# Fitting an antibody to an HMA domain

How does an antibody grip a surface where exposed backbone lies beside hydrophobic and acidic side chains? It must cover the nonpolar groups while giving the polar ones partners to replace the water they lose. Our target, an HMA domain-containing protein from Actinomycetaceae, poses this problem across a helix, a strand and nearby loops.

Target sequence: MANIDLDVKGMTCGHCVMSVTEELSEIGTVESVNVDLSGNADVASKVHVSTTGDVSDDELRDAIVEAGFELAGINR

Starting antibody Fv: VH: QVQLQQWGAGLLKPSETLSLTCAVYGGSSSNVLYSWIRQPPGKGLEWIGEIYDNGITNYNPSLKSRVTMSVDTSKNQFSLKVSSVTAADTAVYFCARRDIESSERQVWGKGTTVTVSS VL: QSVLTQPPSASGTPGQRVSISCSGSSSNIGSSNVWWYQQLPGTAPKLLIFRNKKRPSGVPDRFSGSKSGTSASLAISGLRSEDEADYYCAAFDNSLIELVFGTGTKVTVL

Modelled complex:
Amino acid sequence: MANIDLDVKGMTCGHCVMSVTEELSEIGTVESVNVDLSGNADVASKVHVSTTGDVSDDELRDAIVEAGFELAGINR
Amino acid sequence: QVQLQQWGAGLLKPSETLSLTCAVYGGSSSNVLYSWIRQPPGKGLEWIGEIYDNGITNYNPSLKSRVTMSVDTSKNQFSLKVSSVTAADTAVYFCARRDIESSERQVWGKGTTVTVSS
Amino acid sequence: QSVLTQPPSASGTPGQRVSISCSGSSSNIGSSNVWWYQQLPGTAPKLLIFRNKKRPSGVPDRFSGSKSGTSASLAISGLRSEDEADYYCAAFDNSLIELVFGTGTKVTVL
């Protein structure tokens, strides 16, 4: 359906990738998640989200905040 | 079906460097997390560290100064080095692989027994 | 060295229920998902429970997990002789930035 790219700050390690992926995958319309991890908390990692239906900016932000990180950008 | 095979020298002298390699057969090389875990004789599990598929590492703070992990995506292998070993590093060393999107998919190697002579 | 606390042993007779506690802190169990592993003698650990209470494919539903506050529990109902093994909990510690294993529990089937 659609691909959404997220800029996420605060991700330093592979466990961070796991945490973000788990929270985003709880959103029913999210099909897959792939992370280009920066490894530096001040440099945004790119989070590629594939969706089967609509996902709101608030749903994306809530998932990133729940995982413990900062959503710095959304590219639709 | 993902399988892991691990190898490396099993008998070391104090001050030597432990070097282990784990080969991955099957499965994706992207969006995966590789790790090493050790278990001293008769004791519990100790996490050594993890490496994401792009090479970014996170190590056990108590071991961090002596540990280096790496991944070779062209060979589908990842490795562990522990410098300046002592008898306290004697353990069975396991490699493991986690699929990030299917966190229930974890595969462990069979273990490599490493003995550091006293 | 950070560690999650488990009882060193637990036992039951076939068909009974055995529970294993796992005690941590707000920086690990209190803020991260709990994993449970079974280690049969002479083998590598096998994942039993992920995300606190979910079972991987192939794990019988007589294994169940739960989490409350800074503690977690693994329950084995309908105990069988093949359940005799060591069991470990694990959780990521967000303060130390490391994965922490529990001290391990040896389950004996009487």
């Amino acid at each position: 359906m659609a691909n959404i790219d997220l800029d996420v700050k605060g991700m330093t390690c592979g466990h961070c990738v796991m945490s973000v992926t788990e929270e985003l995958s709880e959103i029913g319309t999210v099909e897959s998640v792939n992370v280009d991890l920066s490894g530096n908390a001040d440099v945004a990692s790119k989070v590629h989200v594939s969706t089967t239906g609509d996902v709101s900016d608030d749903e994306l932000r809530d998932a990133i905040v729940e995982a413990g990180f900062e959503l710095a950008g959304i590219n639709r | 079906q993902v399988q892991l095979q691990q190898w490396g020298a099993g008998l070391l002298k104090p001050s030597e460097t432990l070097s282990l390699t784990c080969a991955v057969y099957g499965g994706s090389s992207s969006n995966v997390l590789y790790s090493w875990i050790r278990q001293p004789p008769g004791k519990g599990l100790e996490w050594i560290g993890e490496i994401y598929d792009n090479g970014i590492t996170n190590y056990n703070p108590s071991l961090k100064s002596r540990v280096t992990m790496s991944v070779d995506t062209s060979k589908n292998q990842f490795s562990l080095k522990v410098s300046s070993v002592t008898a306290a590093d004697t353990a069975v060393y396991f490699c493991a692989r986690r699929d990030i999107e299917s966190s229930e998919r974890q595969v462990w190697g069979k273990g490599t027994t490493v003995t550091v002579s006293s | 060295q950070s560690v999650l606390t488990q009882p060193p042993s637990a036992s039951g007779t076939p068909g009974q229920r055995v529970s294993i506690s796992c005690s941590g802190s707000s920086s690990n169990i209190g803020s991260s998902n709990v994993w449970w592993y079974q280690q049969l003698p002479g083998t590598a650990p096998k994942l039993l429970i992920f995300r606190n209470k979910k079972r991987p494919s192939g794990v019988p539903d007589r294994f169940s997990g739960s989490k409350s506050g800074t503690s977690a529990s693994l329950a084995i109902s309908g105990l069988r002789s093949e359940d005799e093994a060591d069991y470990y909990c694990a959780a990521f510690d967000n303060s130390l930035i490391e994965l922490v294993f529990g001290t391990g529990t040896k389950v004996t089937v009487l």

All structures and binding changes here are computed predictions, not measurements. Numbering runs sequentially along each chain, not by an antibody scheme. Binder residues are labelled heavy or light; all others belong to the target.

At the start, heavy Asn31, Glu50, Tyr52, Asn54 and Glu101 form hydrogen bonds to target backbone. Heavy Ile100 and light Trp35 cover Met18 on the helix.

## Trial 1

With heavy tyrosine 52 to isoleucine, heavy glutamate 101 to methionine and light asparagine 33 to tryptophan, the predicted complex is looser than with the starting design.

Heavy Tyr52 lies against Gly14, Val17 and Leu37 and bonds to Val35's backbone; isoleucine only grazes Gly14 and Leu37. Heavy positions 31, 54 and 101 lose their backbone bonds too. Light Trp33 gains broad contact with the helix, apparently without making up the loss.

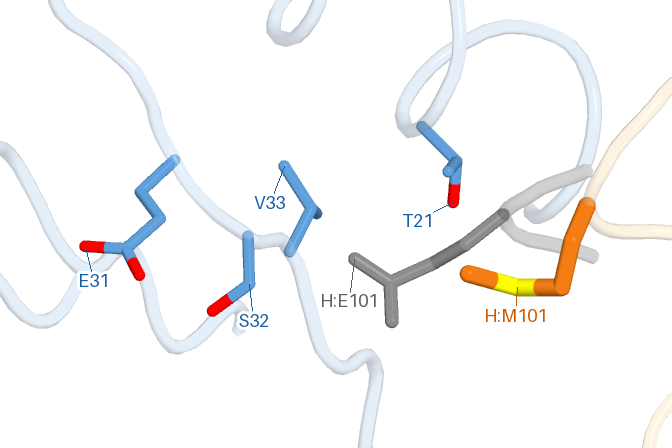
Heavy glutamate 101 (gray) to methionine (orange), near target Thr21, Ser32 and Val33 (blue). In every panel, a dashed line is a polar contact in that particular model; the description keeps to bonds found in a majority of the models.

## Trial 2

Against the starting design, heavy isoleucine 56 to valine is predicted to win on binding, and it becomes the working design.

Valine, one carbon smaller, keeps contact with Leu37 and Gly39 but leaves Ser38. A compact hydrophobic group may sit more comfortably against this loop.

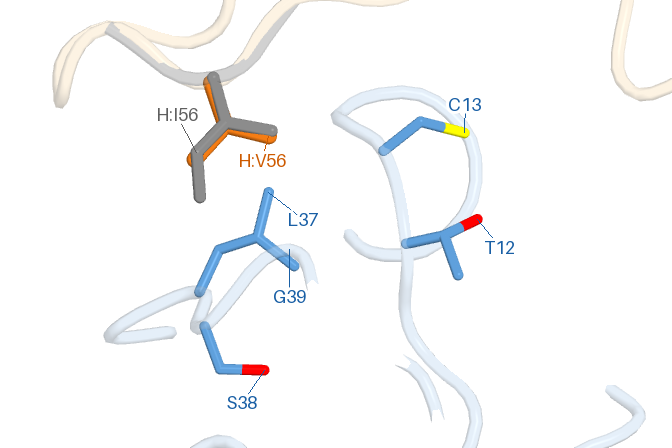
Heavy isoleucine 56 to valine, beside target Leu37, Ser38 and Gly39.

## Trial 3

Should light arginine 51 to histidine be adopted, we expect the target to be held about equally tightly. The working design stays.

Histidine loses the salt bridge to Glu26 but still touches Glu22 and adds a hydrogen bond to it. These changes may offset each other.

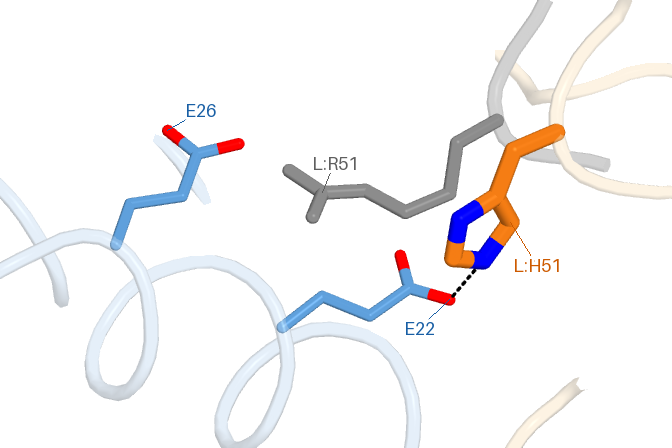
Light arginine 51 to histidine, with target Glu22 and Glu26.

## Trial 4

Compare heavy tyrosine 52 to phenylalanine, heavy glutamate 101 to leucine and light phenylalanine 92 to methionine with the working design: a large predicted advantage to the working design.

The variant cannot be placed reliably, so its contacts are unknown. It lacks the side-chain oxygens available for bonding to the backbone of Val35 and Val33, and the ring that covers Cys13 and His15. Any of these could matter.

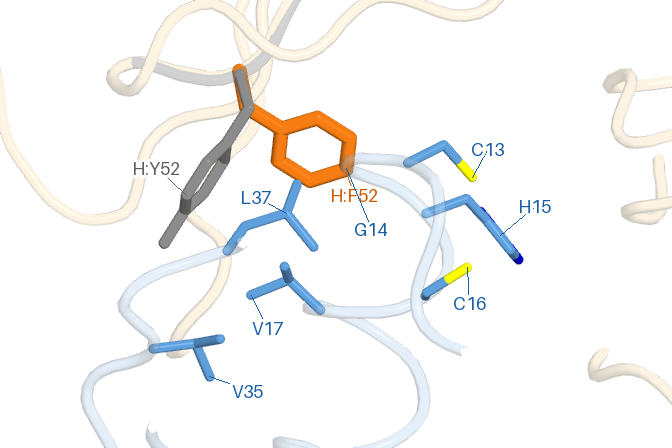
Heavy tyrosine 52 to phenylalanine, laid onto the earlier pose near target Val17, Val35 and Leu37.

## Trial 5

Relative to the working design, heavy asparagine 54 to glycine with heavy asparagine 58 to arginine is predicted to bind worse. Neither edit is kept.

Arginine retains contact with Cys13 and adds bonds to the backbone of Thr12 and Gly39. Glycine, however, loses the bond to Leu37's backbone and may loosen its own loop.

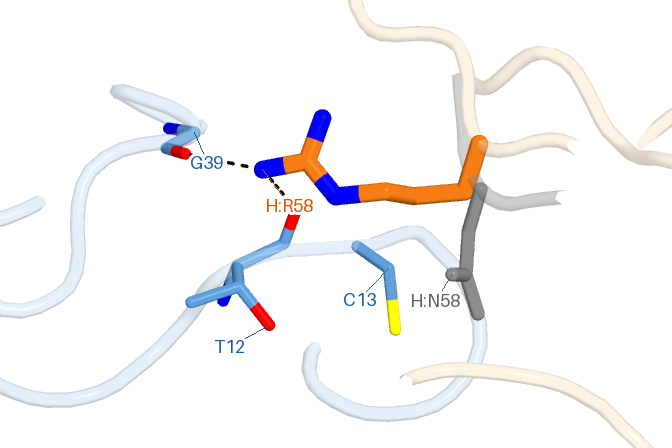
Heavy asparagine 58 to arginine, near target Thr12, Cys13 and Gly39.

## Trial 6

The verdict on heavy leucine 33 to serine: far worse predicted binding, so leucine stays.

Leucine rests on Gly14, where the absence of a side chain allows close approach to the helix. Small, polar serine probably leaves that space unfilled, though the variant's placement is too uncertain to show this.

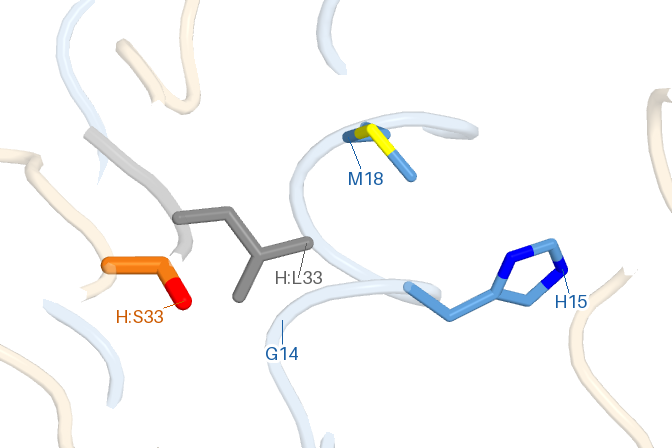
Heavy leucine 33 to serine, with target Gly14, His15 and Met18.

## Trial 7

With heavy asparagine 31 to aspartate, heavy glutamate 50 to aspartate and heavy valine 56 to tyrosine, the modelled complex is far looser. The edits are dropped.

The aspartates lose the backbone bonds to Val33 and His15, plausibly because the first cannot donate a hydrogen bond and the second is too short. The new tyrosine bonds to Leu37's backbone, but neighbouring heavy Tyr52 and Asn54 lose their own backbone bonds.

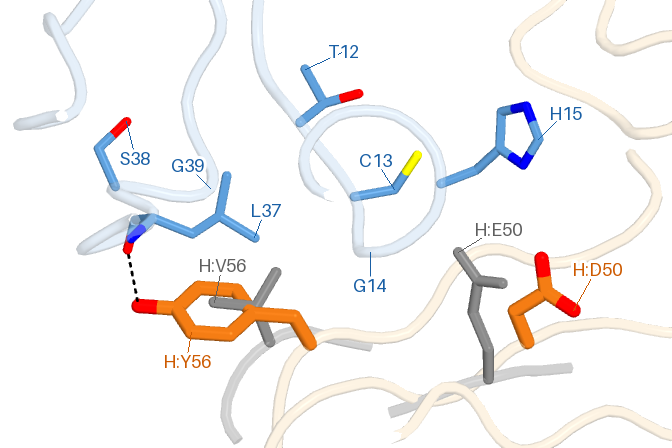
Heavy valine 56 to tyrosine and glutamate 50 to aspartate, near target His15, Leu37 and Gly39.

## Trial 8

Against the working design, light arginine 51 to lysine with light phenylalanine 92 to glutamine loses on predicted binding and is set aside.

Lysine touches Glu22 but gives up the Glu26 salt bridge. Glutamine keeps His15 but leaves Cys13, which light Ile97 now touches. This trial alone cannot separate their effects.

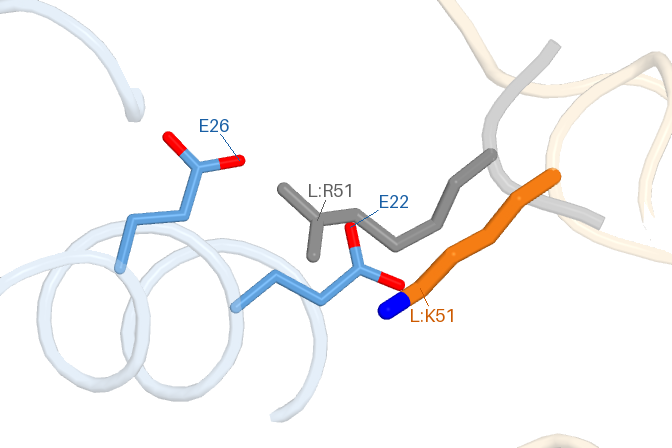
Light arginine 51 to lysine, with target Glu22 and Glu26.

## Trial 9

Should we adopt heavy asparagine 31 to arginine, heavy leucine 33 to glycine and heavy asparagine 54 to serine, the expected hold is far weaker. We keep the working design.

The original residues meet Val33, Gly14 and Leu37 respectively; the variant has no dependable bound structure. Trial 6 suggests that removing the leucine could be enough to explain this.

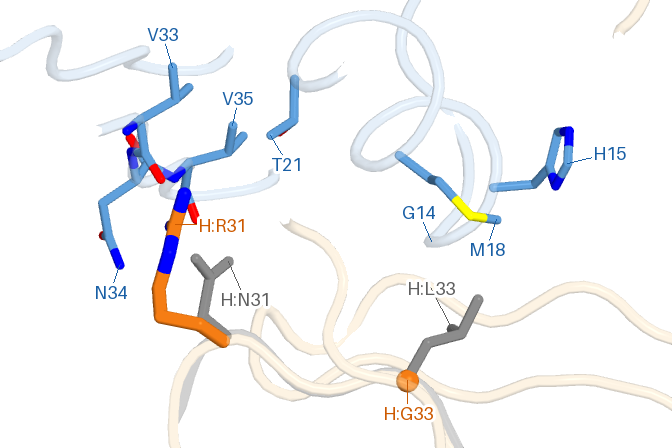
Heavy asparagine 31 to arginine and leucine 33 to glycine, laid onto the earlier pose near target Gly14 and Val33.

## Trial 10

Compare light arginine 51 to lysine, light lysine 53 to aspartate and light asparagine 94 to arginine with the working design: predicted advantage to the variant, which is carried forward.

Light position 94, previously without steady contact, now bonds to Ala67's backbone. Light Lys51 again lacks the Glu26 bridge, and light position 53 stays off the target. His15 gains a hydrogen bond with heavy Glu50 and contact with light Leu99. The new arginine's reach is a plausible contributor, but it is not tested alone.

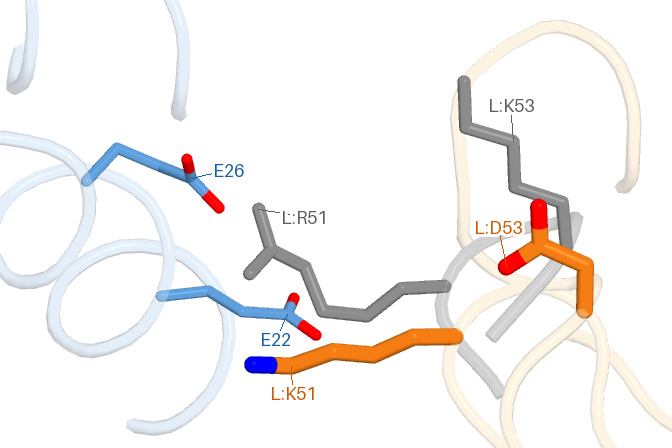
Light arginine 51 to lysine and lysine 53 to aspartate, with target Glu22 and Glu26.

## Trial 11

Relative to the working design, heavy glutamate 101 to glutamine, light serine 31 to alanine and light serine 95 to lysine give about the same predicted binding. None is kept.

Glutamine leaves Ser32 but preserves the bond to Val33's backbone. Neither light position steadily touches the target, before or after.

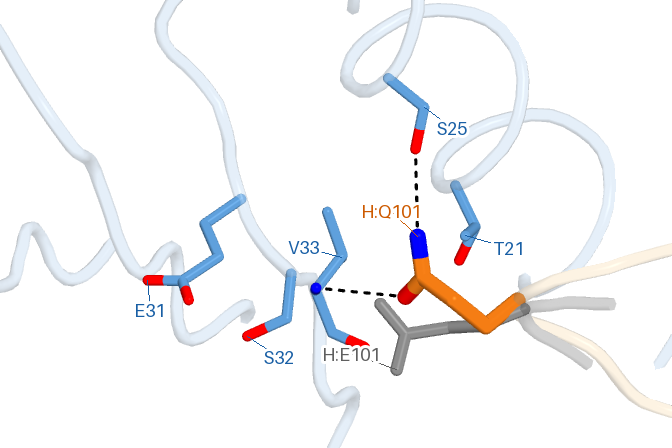
Heavy glutamate 101 to glutamine, near target Ser32 and Val33.

## Trial 12

The verdict on heavy glutamate 101 to glutamine alone: about the same predicted binding, so glutamate stays.

The Ser32 contact and Val33 backbone bond both persist, suggesting that hydrogen bonding matters more here than charge. Light Lys51 gains a Glu26 salt bridge without evident benefit.

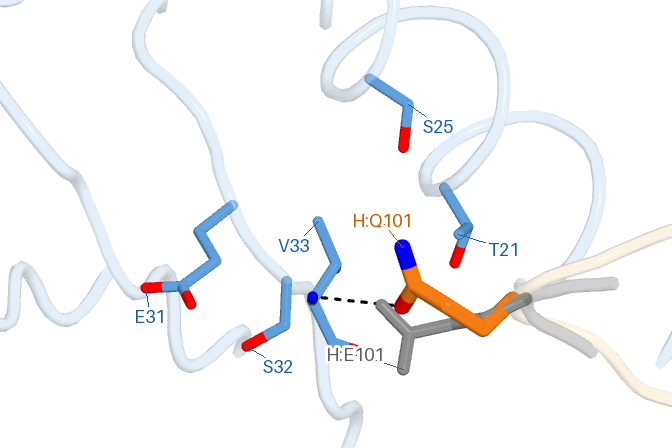
Heavy glutamate 101 to glutamine, with target Thr21, Ser32 and Val33.

## Trial 13

With heavy aspartate 53 to asparagine and heavy arginine 98 to threonine, the predicted complex is tighter. Both edits join the working design.

The contacts do not explain this gain. Heavy position 53 has no steady contact either way, and threonine only brushes Met18, whereas arginine lies against it and bonds to His15. Removing charges near the interface might lower the cost of shedding water.

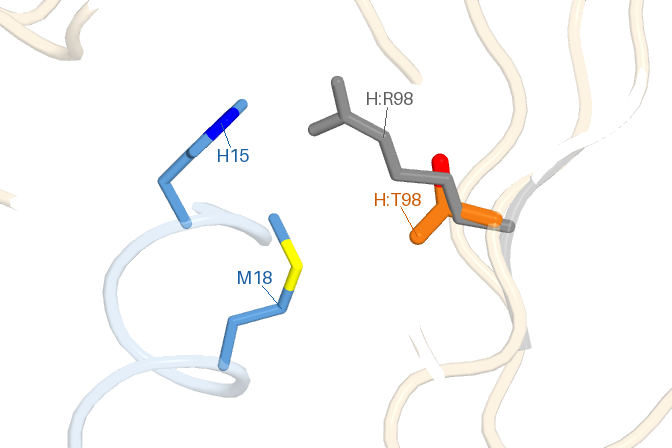
Heavy arginine 98 to threonine, beside target His15 and Met18.

## Trial 14

Against the working design, heavy asparagine 54 to arginine is predicted to lose on binding and is dropped.

The bond to Leu37's backbone disappears, and arginine finds no steady partner. A short amide seems to suit this spot, consistent with the variants carrying glycine or serine.

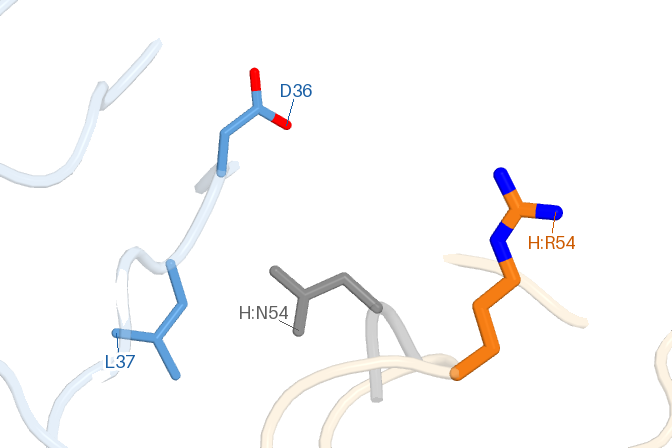
Heavy asparagine 54 to arginine, near target Asp36 and Leu37.

## Trial 15

Should heavy valine 56 to asparagine be adopted, we expect a weaker hold on the target. Valine stays.

Asparagine touches Leu37 but loses Gly39, and heavy Glu50 loses its bond to Gly14's backbone. Together with trial 2, this suggests a preference for a side chain both small and nonpolar.

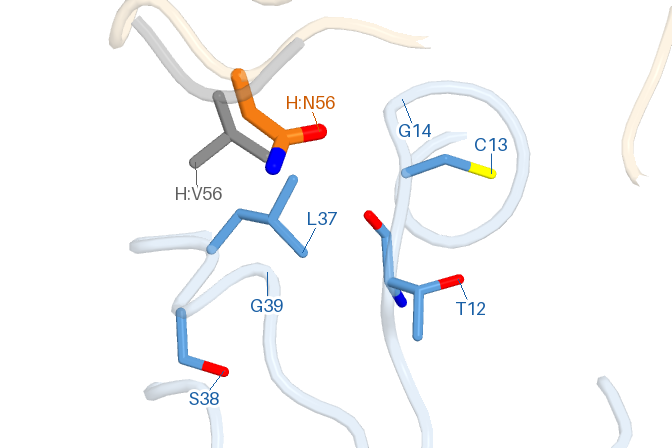
Heavy valine 56 to asparagine, beside target Leu37 and Gly39.

## Trial 16

Compare heavy isoleucine 100 to leucine, light asparagine 33 to glutamine and light lysine 51 to alanine with the working design: the working design keeps the predicted advantage.

Leucine retains Val17 and Met18 but loses Thr21. Glutamine trades a Glu22 hydrogen bond for contact with Ser19, and alanine scarcely reaches Glu22. Heavy Glu50 and Glu101 also lose backbone bonds to His15 and Val33. New salt bridges elsewhere apparently fail to compensate.

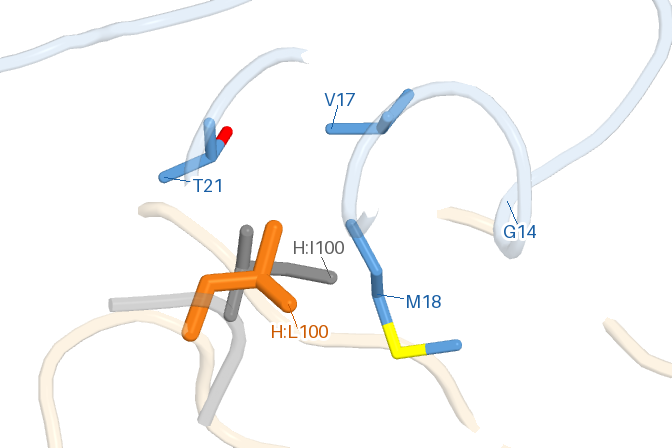
Heavy isoleucine 100 to leucine, near target Val17, Met18 and Thr21.

## Trial 17

Relative to the working design, heavy asparagine 54 to tyrosine with heavy glutamate 101 to arginine is predicted to bind far worse. Neither edit is kept.

Arginine preserves a bond to Val33's backbone, but tyrosine loses the one to Leu37. Heavy Asn31 and Glu50 also lose backbone bonds, suggesting that the bulkier residues disturb the wider fit.

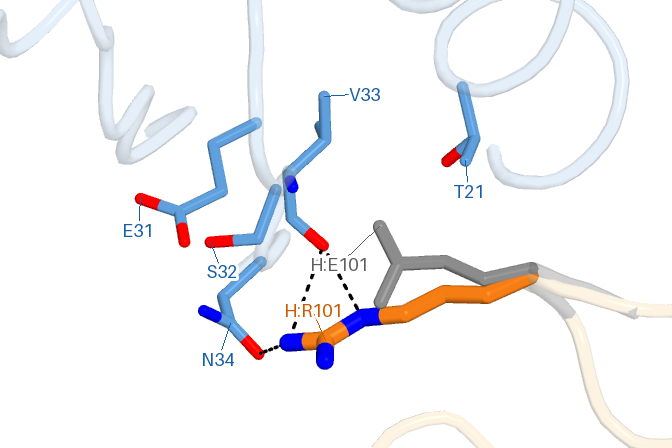
Heavy glutamate 101 to arginine, near target Glu31, Ser32 and Val33.

## What this target wants

The best design comes from trial 13 and is predicted to bind far better than the start, with a confidently modelled interface. It carries heavy Asn53, Val56 and Thr98, and light Lys51, Asp53 and Arg94.

Final sequence: VH: QVQLQQWGAGLLKPSETLSLTCAVYGGSSSNVLYSWIRQPPGKGLEWIGEIYNNGVTNYNPSLKSRVTMSVDTSKNQFSLKVSSVTAADTAVYFCARTDIESSERQVWGKGTTVTVSS VL: QSVLTQPPSASGTPGQRVSISCSGSSSNIGSSNVWWYQQLPGTAPKLLIFKNDKRPSGVPDRFSGSKSGTSASLAISGLRSEDEADYYCAAFDRSLIELVFGTGTKVTVL

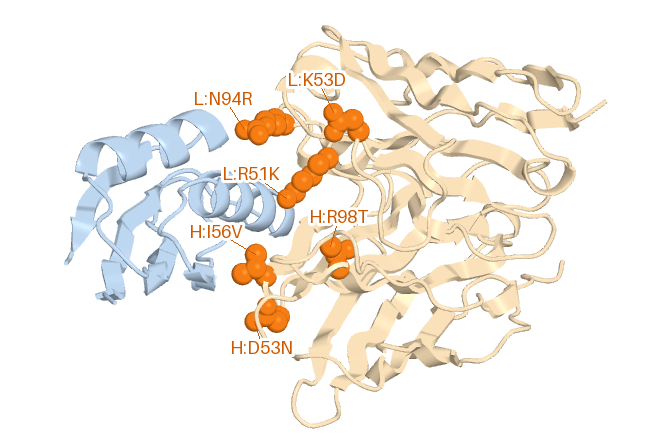
The final complex, with the target pale blue, the binder pale orange and side chains that differ from the start as orange spheres.

The predictions favor polar side chains sized to reach exposed backbone: heavy Asn31 and Glu101 at Val33, heavy Tyr52 at Val35, heavy Asn54 at Leu37, and heavy Glu50 at Gly14 and His15. Glutamine serves about equally at heavy 101, and light Arg94 extends the pattern to Ala67.

They also favor close nonpolar contact, most clearly heavy Leu33 on Gly14 and compact heavy Val56 on Leu37 and Gly39. Heavy Ile100 and light Trp35 cover Met18, and light Phe92 covers Cys13 and His15, though their individual contributions are untested.

The predictions argue against shrinking heavy Leu33, replacing heavy Asn54, making heavy 56 larger or polar, and trading backbone hydrogen bonds for salt bridges to the acidic helix.